The target is a STAS domain-containing protein from Microbispora: MRIQITSAEPALTVALGGDLDRAGVPEFRAFLSRTLAAHPPGPVRVDLSEVGFMDCAGSRSLLWADARVREWGGTATFARPSPPVLRLLRLLGLDRTLLLCGGDVATPTPVPTAVPTTGPAAAGREVRPGRD

The starting binder is a nanobody (VHH) of 116 residues: EVQLVESGGGQVETGGSLRLSCQASGSTSDILNLAWFRQRPGKEREFVATIYIVLDYITYGSSVKGRFTISRDNAKSTVYLQMNSLKPEDTAVYYCYAKAGNRESWGQGTQVTVSS

Predicted complex (target, then binder):
């Protein structure tokens, strides 16, 4: 299904639908760039609730969008990924990098968040991995 | 679990270069992300660079993009940070980071000091 993109104000929400894949990524990138250029820096919500399919190119585009919003001066959240999209993001290791929200998303630990400074790696070496 | 040991830190003049290394050991086959963070004096820890292994994709913090390069050697389970065109603002403790499954591991850190 061809990608569908809309936006809403006053908090910028960019809603994606259909397929976020190699064919759809250029349109998403162009749309986001134009949208950011037209607004003062601030929070951006990328709504994934209507994305039915996403591949590796789509996943890379979310990392690109996160970086682009930061360079513009804002903060991106990636909202309501469907269960299959969320599973893909977790398998790719993006679930701790991107600020995810909505659906069955656990609270993320964003890459720039506080590092556990009270538990050096040596102190944690004896902790055995839990079952899960 | 994954253990991380950094090396390669030191003192260098403005405009100089350093290469940091991070040796990973233990259950390294499960690693999804390898990254570098730093903590500058009086600042919170900040993102420097990440390799997303499965996605085969690299991201950089805006302040280091174009000057720093992250890479890895799979055979040696080692991640590197090549730091060029160093500035006094790059003075920090640099930490290696790995995400394996749901678990995060951090190194002890290595000091980088860039003098004027």
């Amino acid at each position: 299904m061809r990608i569908q993109i809309t936006s809403a104000e006053p908090a910028l929400t960019v809603a994606l639908g259909g397929d976020l894949d190699r064919a759809g990524v250029p349109e998403f990138r162009a749309f986001l760039s134009r949208t950011l250029a037209a607004h003062p820096p601030g929070p951006v919500r990328v709504d994934l609730s209507e994305v039915g399919f996403m591949d590796c190119a789509g996943s890379r585009s979310l990392l690109w969008a996160d970086a682009r919003v930061r360079e513009w001066g804002g903060t991106a959240t990636f909202a309501r990924p469907s269960p299959p999209v969320l599973r893909l993001l977790r398998l790719l290791g993006l679930d701790r990098t991107l600020l995810l929200c909505g659906g069955d998303v656990a609270t993320p630990t964003p890459v720039p968040t506080a590092v556990p400074t009270t538990g050096p790696a040596a102190a944690g070496r004896e902790v055995r991995p839990g079952r899960d | 679990e994954v253990q991380l040991v950094e090396s390669g830190g030191g003192q260098v003049e403005t405009g100089g270069s350093l290469r940091l290394s991070c040796q990973a050991s233990g259950s390294t086959s499960d690693i999804l992300n390898l990254a570098w963070f730093r903590q500058r004096p009086g600042k919170e820890r900040e993102f420097v660079a990440t390799i997303y292994i499965v996605l085969d994709y690299i991201t950089y913090g805006s302040s280091v993009k174009g000057r720093f390069t992250i890479s890895r050697d799979n055979a040696k389970s080692t991640v590197y940070l090549q730091m060029n065109s160093l500035k006094p603002e790059d003075t920090a403790v640099y930490y290696c980071y790995a995400k394996a499954g749901n678990r995060e591991s951090w190194g002890q850190g290595t000091q980088v000091t860039v003098s004027s």

The site centres on two helical stretches of the target. One carries C56, S59, R60 and L63, and the other runs from R90 to T97, interrupted by a loop at G93. Together they present a cluster of leucines bordered by charged side chains. The starting binder lays CDR2 across the leucines, with CDR1 at target G93 and CDR3 at target D95 and R96.

All structures here are model-generated, and the effects on binding are predicted from them rather than measured. Numbering is sequential along each chain and follows no antibody scheme. Each step edits the parent sequence, meaning the best design so far.

## Step 1: V54→M

Q: What does V54→M do to binding?

A: It greatly strengthens predicted binding. In CDR2, valine rests against target L92, and methionine keeps that partner while the binder shifts. The longer, flexible side chain may fit the leucine surface better, although the contacts alone do not explain so large a gain. M54 joins the parent sequence.

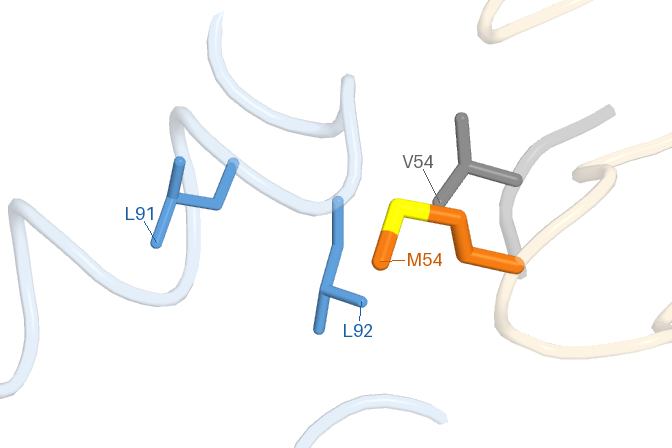
V54→M beside target L91 and L92, with the old side chain gray, the new one orange and target residues blue. Dashes in these pictures mark polar contacts in a single prediction; a bond that most other predictions lack is treated as absent in the text.

## Step 2: L32→Y and N33→D

Q: What is the expected binding outcome of L32→Y with N33→D?

A: Probably much diminished binding. In the parent's CDR1, L32 lies against target G93 and N33 hydrogen-bonds to its backbone. The variant cannot be placed reliably. A bulky ring or a new negative charge could each disturb this close approach, and neither edit is kept.

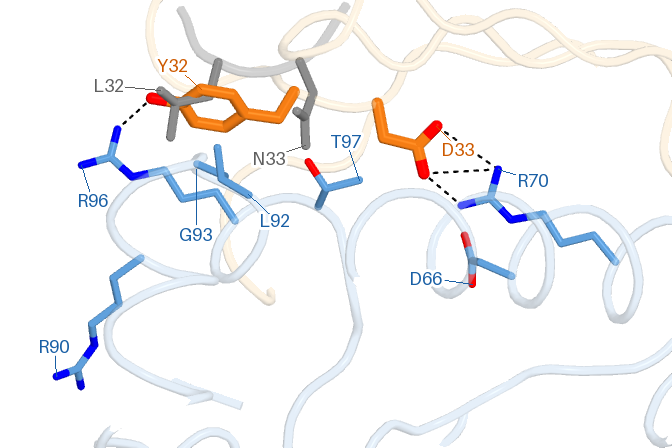
L32→Y and N33→D near target R90, L92, G93 and R96.

## Step 3: L32→K and K99→N

Q: Should we consider L32→K with K99→N a downgrade from the parent sequence?

A: No, it is a large predicted upgrade. K32 keeps the contact with target G93, adds L91 and hydrogen-bonds to the backbone of R90. In CDR3, N99 gives up lysine's salt bridge to target D95 and only grazes G93 and R96. The binder moves, bringing its M54 against target L91 too. This step alone cannot divide the credit, and both edits enter the parent sequence.

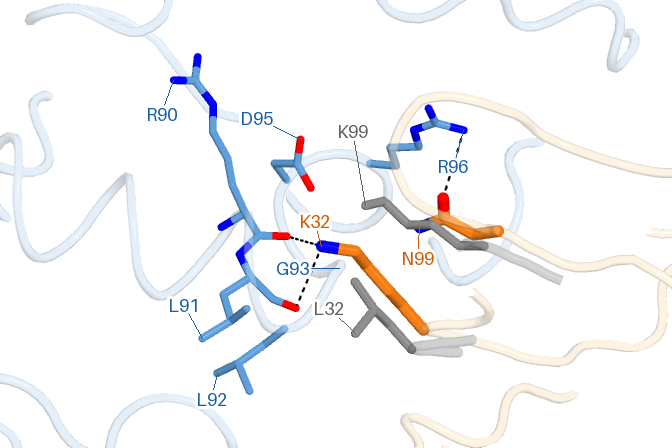
L32→K and K99→N with target R90, L91, G93, D95 and R96.

## Step 4: T50→M and N102→G

Q: Would a variant with T50→M and N102→G outcompete the parent sequence?

A: No, it is predicted to lose. M50 in CDR2 gains a contact with target T97, and G102 in CDR3 makes a backbone hydrogen bond to target R96, which asparagine only brushes. But as the binder shifts, its K32 loses target R90 and G93, and its L55 loses target L94. The new contacts seem not to repay those losses, so the parent stands.

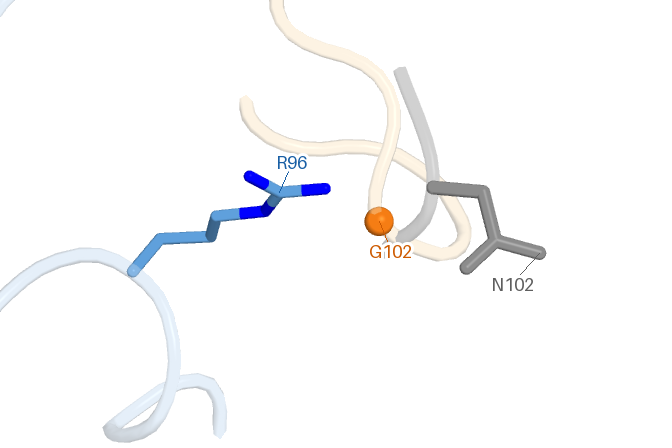
N102→G beside target R96, with the old binder laid onto the new pose.

## Step 5: L55→D and Y97→I

Q: What do you predict for target engagement after L55→D and Y97→I?

A: Probably far weaker engagement. In the parent, L55 of CDR2 nestles among target C56, S59, R60, L92 and L94, while Y97 of CDR3 touches target P129. No dependable pose emerges for the variant, which is dropped. Burying a carboxylate in a largely nonpolar pocket is a likely cost, though Y97→I may contribute.

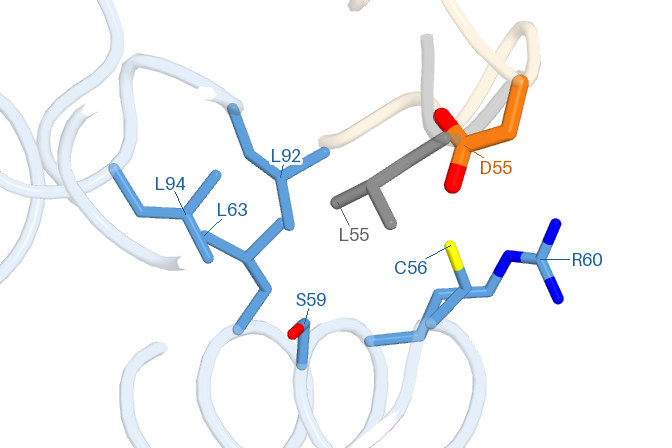
L55→D among target C56, S59, R60, L92 and L94, with the variant laid onto the parent's pose.

## Step 6: L55→A

Q: Is L55→A a gain-of-affinity edit?

A: No, predicted affinity falls sharply, and the binder has no convincing placement. Alanine stays nonpolar, but its methyl group presumably cannot span the pocket from target C56 to L94 as leucine does. This single edit shows that the side chain at 55 matters in its own right. L55 stays.

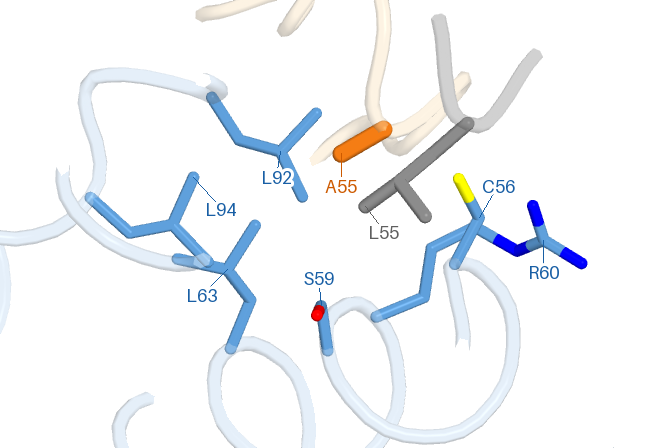
L55→A among target C56, S59, R60, L92 and L94.

## Step 7: K32→F

Q: What does K32→F do to binding?

A: It severely weakens predicted binding, leaving the pose uncertain. Phenylalanine's side chain cannot donate lysine's hydrogen bond to the target R90 backbone. Yet the earlier leucine holds a pose without that bond, so the rigid ring may also fit poorly beside target L91 and G93. We keep K32.

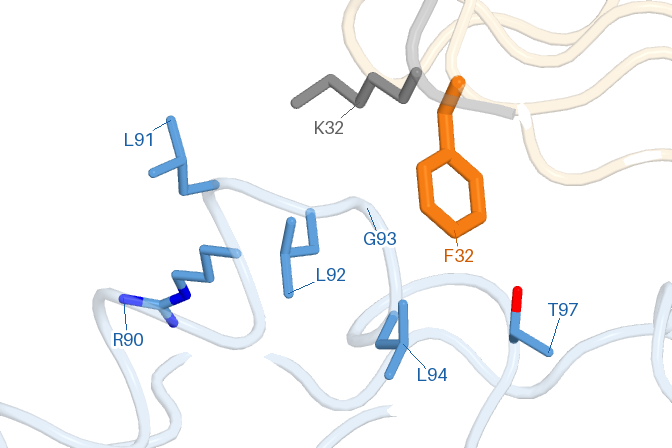
K32→F near target R90, L91, L92 and G93.

## Step 8: Y52→S and R103→K

Q: What binding outcome should we expect from Y52→S with R103→K?

A: Probably greatly diminished binding, with no trustworthy pose. Y52 in CDR2 lies against target L63, L94 and T97 and hydrogen-bonds to T97, whereas R103 in CDR3 has no steady partner. Losing the ring is therefore the likelier cause, though the pair does not isolate it. Both edits are discarded.

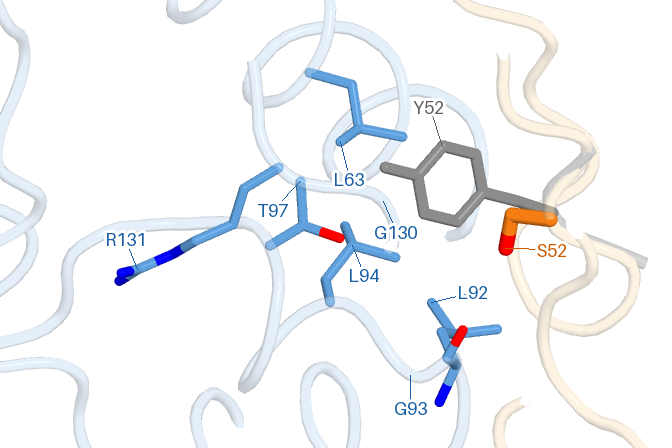
Y52→S near target L63, L94 and T97, with the variant laid onto the parent's pose.

## Step 9: N99→K

Q: Should the N99→K variant count as a downgrade?

A: Yes, a large predicted downgrade. Lysine replaces asparagine's glancing contacts with the original salt bridge to target D95, and the pose shifts. This reversal shows that N99 matters in the present parent, where it remains. The contacts do not say why, but perhaps accommodating lysine draws the binder out of a better overall fit.

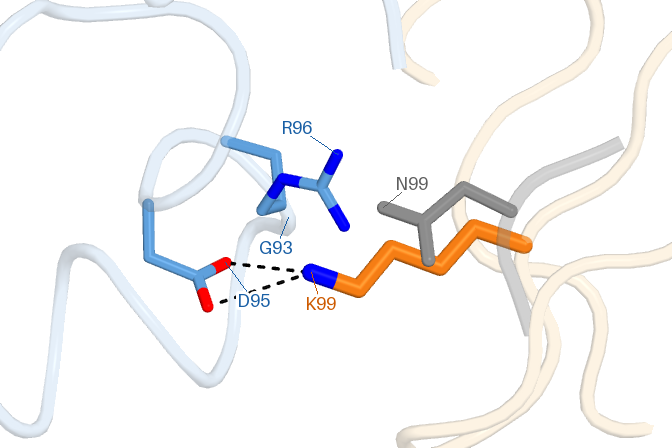
N99→K with target G93, D95 and R96.

## Step 10: Y52→W and Y57→G

Q: Would a variant with Y52→W and Y57→G outcompete the parent sequence?

A: No, it is expected to lose by a wide margin, and its placement is unresolved. Both CDR2 tyrosines touch target L63, with Y52 also meeting L94 and T97, and Y57 meeting R60. Tryptophan may crowd one part of this surface while glycine uncovers another. The parent is unchanged.

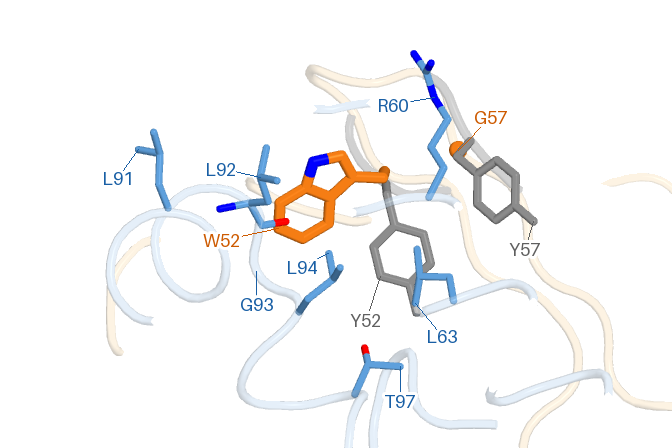
Y52→W and Y57→G near target R60, L63, L94 and T97, with the variant laid onto the parent's pose.

## Step 11: L55→M

Q: What consequence do you predict for engagement after L55→M?

A: Probably weaker engagement. Methionine meets the same pocket residues as leucine, but the backbone hydrogen bond to target R60 disappears. In the shifted pose, binder K32 and N33 lose their hydrogen bonds to the target backbone, and Y52 no longer packs against target T97. Leucine's branched shape seems to seat the binder better, and it is retained.

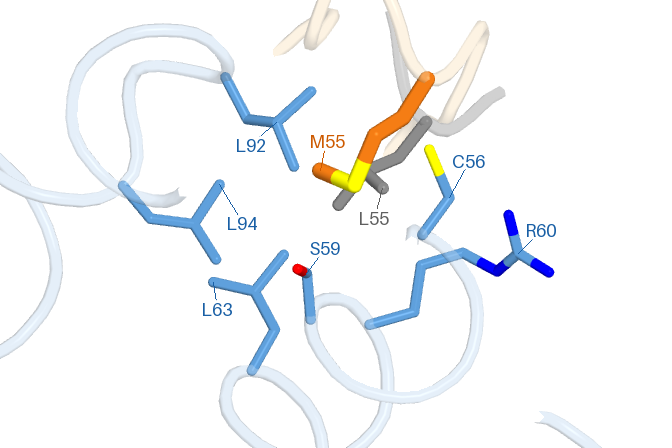
L55→M among target C56, S59, R60, L92 and L94.

## Step 12: E104→A

Q: Does E104→A bring a gain in affinity?

A: No, it reduces predicted affinity. E104 in CDR3 lies along target R96 and forms a salt bridge with it. Alanine makes no lasting contact, and the binder shifts. This charge pair appears to be useful, so E104 stays.

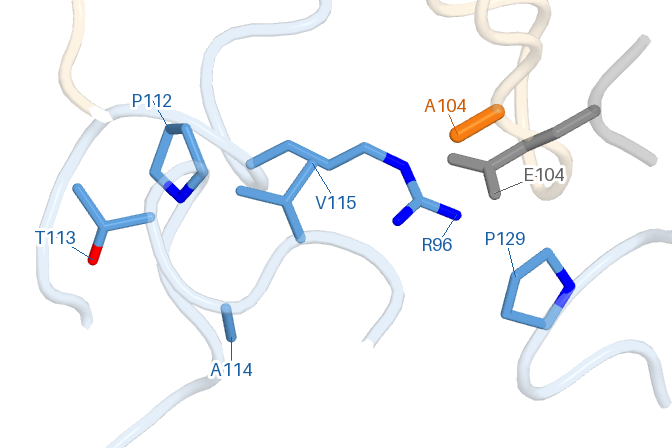
E104→A with target R96, V115 and P129.

## Step 13: Y57→F

Q: What does Y57→F do to binding?

A: It weakens modelled binding. The ring still meets target R60 and L63, but the pose moves and binder N33 loses its hydrogen bond to target G93. The tyrosine hydroxyl has no identified partner, so the local contacts leave the effect unexplained. We keep Y57.

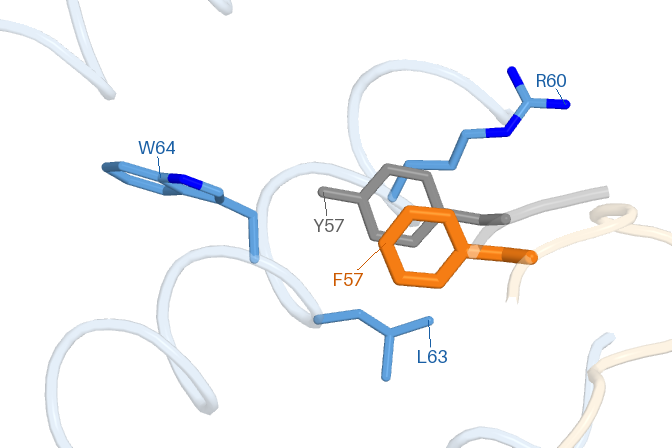
Y57→F beside target R60, L63 and W64.

## Step 14: K32→D and G101→T

Q: What is the expected outcome of K32→D with G101→T?

A: Probably much poorer binding, without a credible pose. Aspartate is short and negative, ill suited to replacing lysine as a donor to the target R90 backbone. G101 in CDR3 only skims target R96, but threonine could restrict the loop. Either may be responsible, and neither is carried forward.

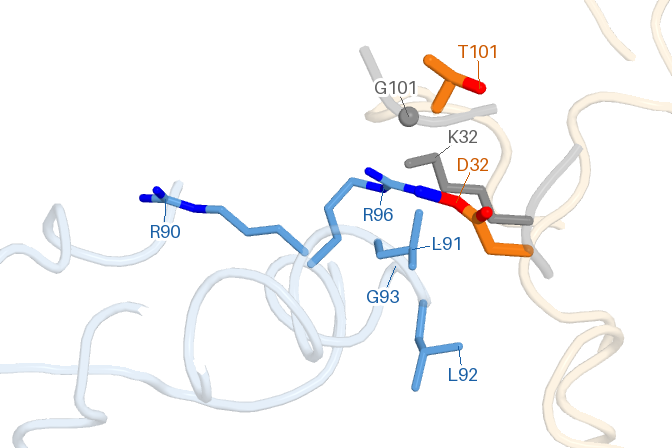
K32→D and G101→T near target R90, L91, G93 and R96.

## Step 15: Y97→G

Q: Is the Y97→G variant a downgrade from the parent sequence?

A: Yes, the prediction is a downgrade. Removing the ring removes its contact with target P129. As the binder resettles, its framework F37 picks up target P116, but its N33 loses the hydrogen bond to target G93. Aromatic rings pack well against proline, and this one may help steady the pose. Y97 remains.

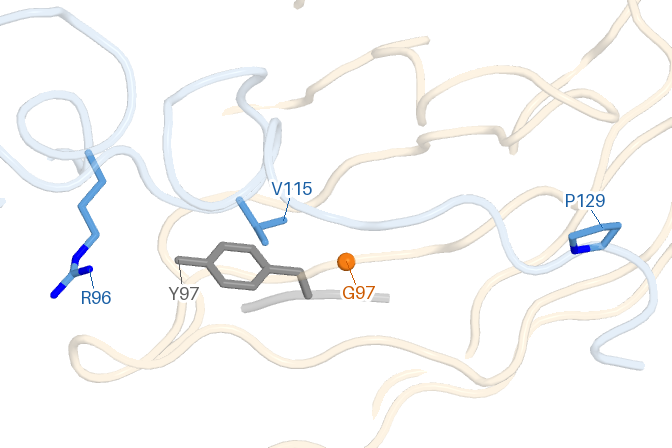
Y97→G with target R96, V115 and P129.

## Step 16: N33→D and N99→Q

Q: Would a variant with N33→D and N99→Q outcompete the parent sequence?

A: No, it is predicted to fall far behind, with no reliable placement. Aspartate lacks the amide donor that N33 probably offers to the target G93 backbone. Glutamine lengthens a side chain that lightly touches target G93 and R96, and might crowd them. The effects cannot be separated, and both edits are dropped.

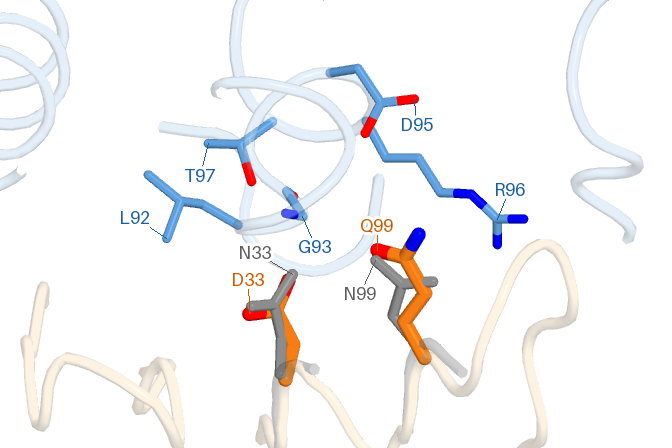
N33→D and N99→Q near target G93, D95 and R96, with the variant laid onto the parent's pose.

## Step 17: L55→Y and T59→V

Q: How do you predict L55→Y with T59→V affects engagement?

A: Engagement is probably far weaker, and no clear pose is found. Tyrosine may be too large for the pocket that leucine fills between target C56 and L94. T59 in CDR2 only brushes target L63, making it the lesser suspect, though it is not cleared. The parent stands.

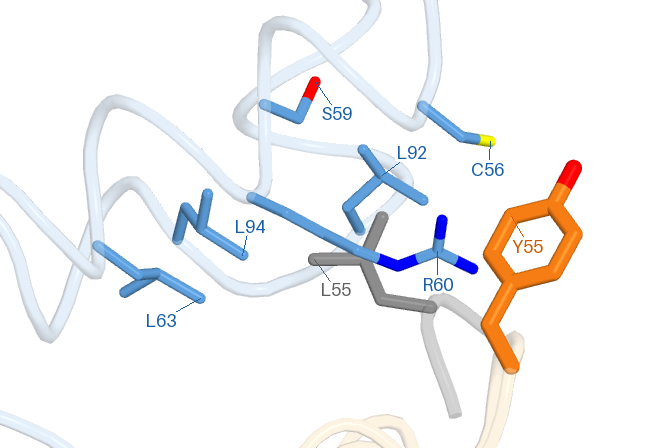
L55→Y among target C56, S59, R60, L92 and L94, with the variant laid onto the parent's pose.

## Step 18: T28→V and Y52→V

Q: Do T28→V and Y52→V together raise affinity?

A: No, they lower computed affinity. Position 28 in CDR1 makes no steady contact before or after. V52 still touches target L63 and L94 but loses the packing and hydrogen bond at T97. With the shift, binder N33 gains a hydrogen bond to target T97, while L55 loses target L94. Valine seems to do only part of tyrosine's job, and neither edit is kept.

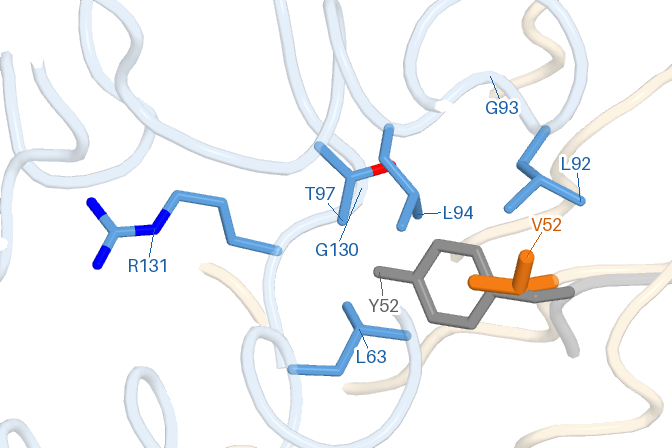
Y52→V near target L63, L94 and T97.

## What the predictions favor

The best design carries L32→K, V54→M and K99→N: EVQLVESGGGQVETGGSLRLSCQASGSTSDIKNLAWFRQRPGKEREFVATIYIMLDYITYGSSVKGRFTISRDNAKSTVYLQMNSLKPEDTAVYYCYANAGNRESWGQGTQVTVSS

It is predicted to bind far better than the start, and its modelled interface is moderately confident.

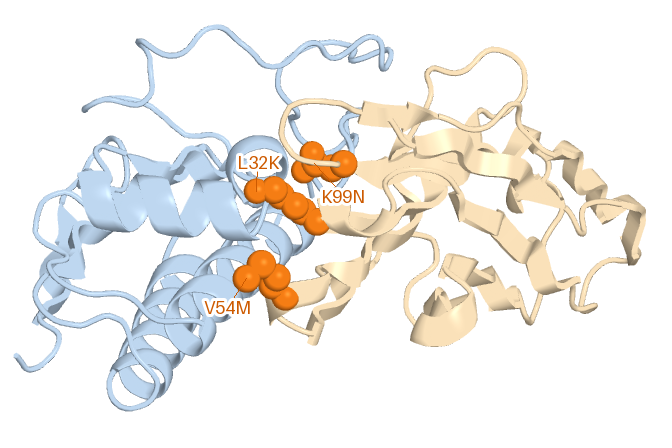
The final complex, with the target pale blue, the binder pale orange and the side chains that differ from the start as orange spheres.

At the centre, the predictions favor a closely fitted, largely nonpolar CDR2. Binder L55 fills the pocket between the target helices, and every smaller, charged, unbranched or aromatic replacement tried, alone or paired, fares worse. Flexible M54 covers target L91 and L92. Tyrosine is favored at binder 52, where it both packs and hydrogen-bonds to target T97, and at 57, where even phenylalanine falls short.

Around that centre, they favor hydrogen-bond donors at binder 32 and 33, facing the target backbone at R90 and G93. They also favor an acid at binder 104 for target R96, and a ring at binder 97 for target P129. The binder's framework adds a salt bridge from K65 to target E71 and packing from F37 to target R128 and P129, although no edit tests these.

The predictions argue against an aromatic ring at binder 32 and, less directly, against acids at 32 or 33, which appear only in paired edits. They also prefer asparagine to lysine at binder 99, despite lysine's salt bridge. On this target, an added contact appears worthwhile only when the rest of the interface stays well seated.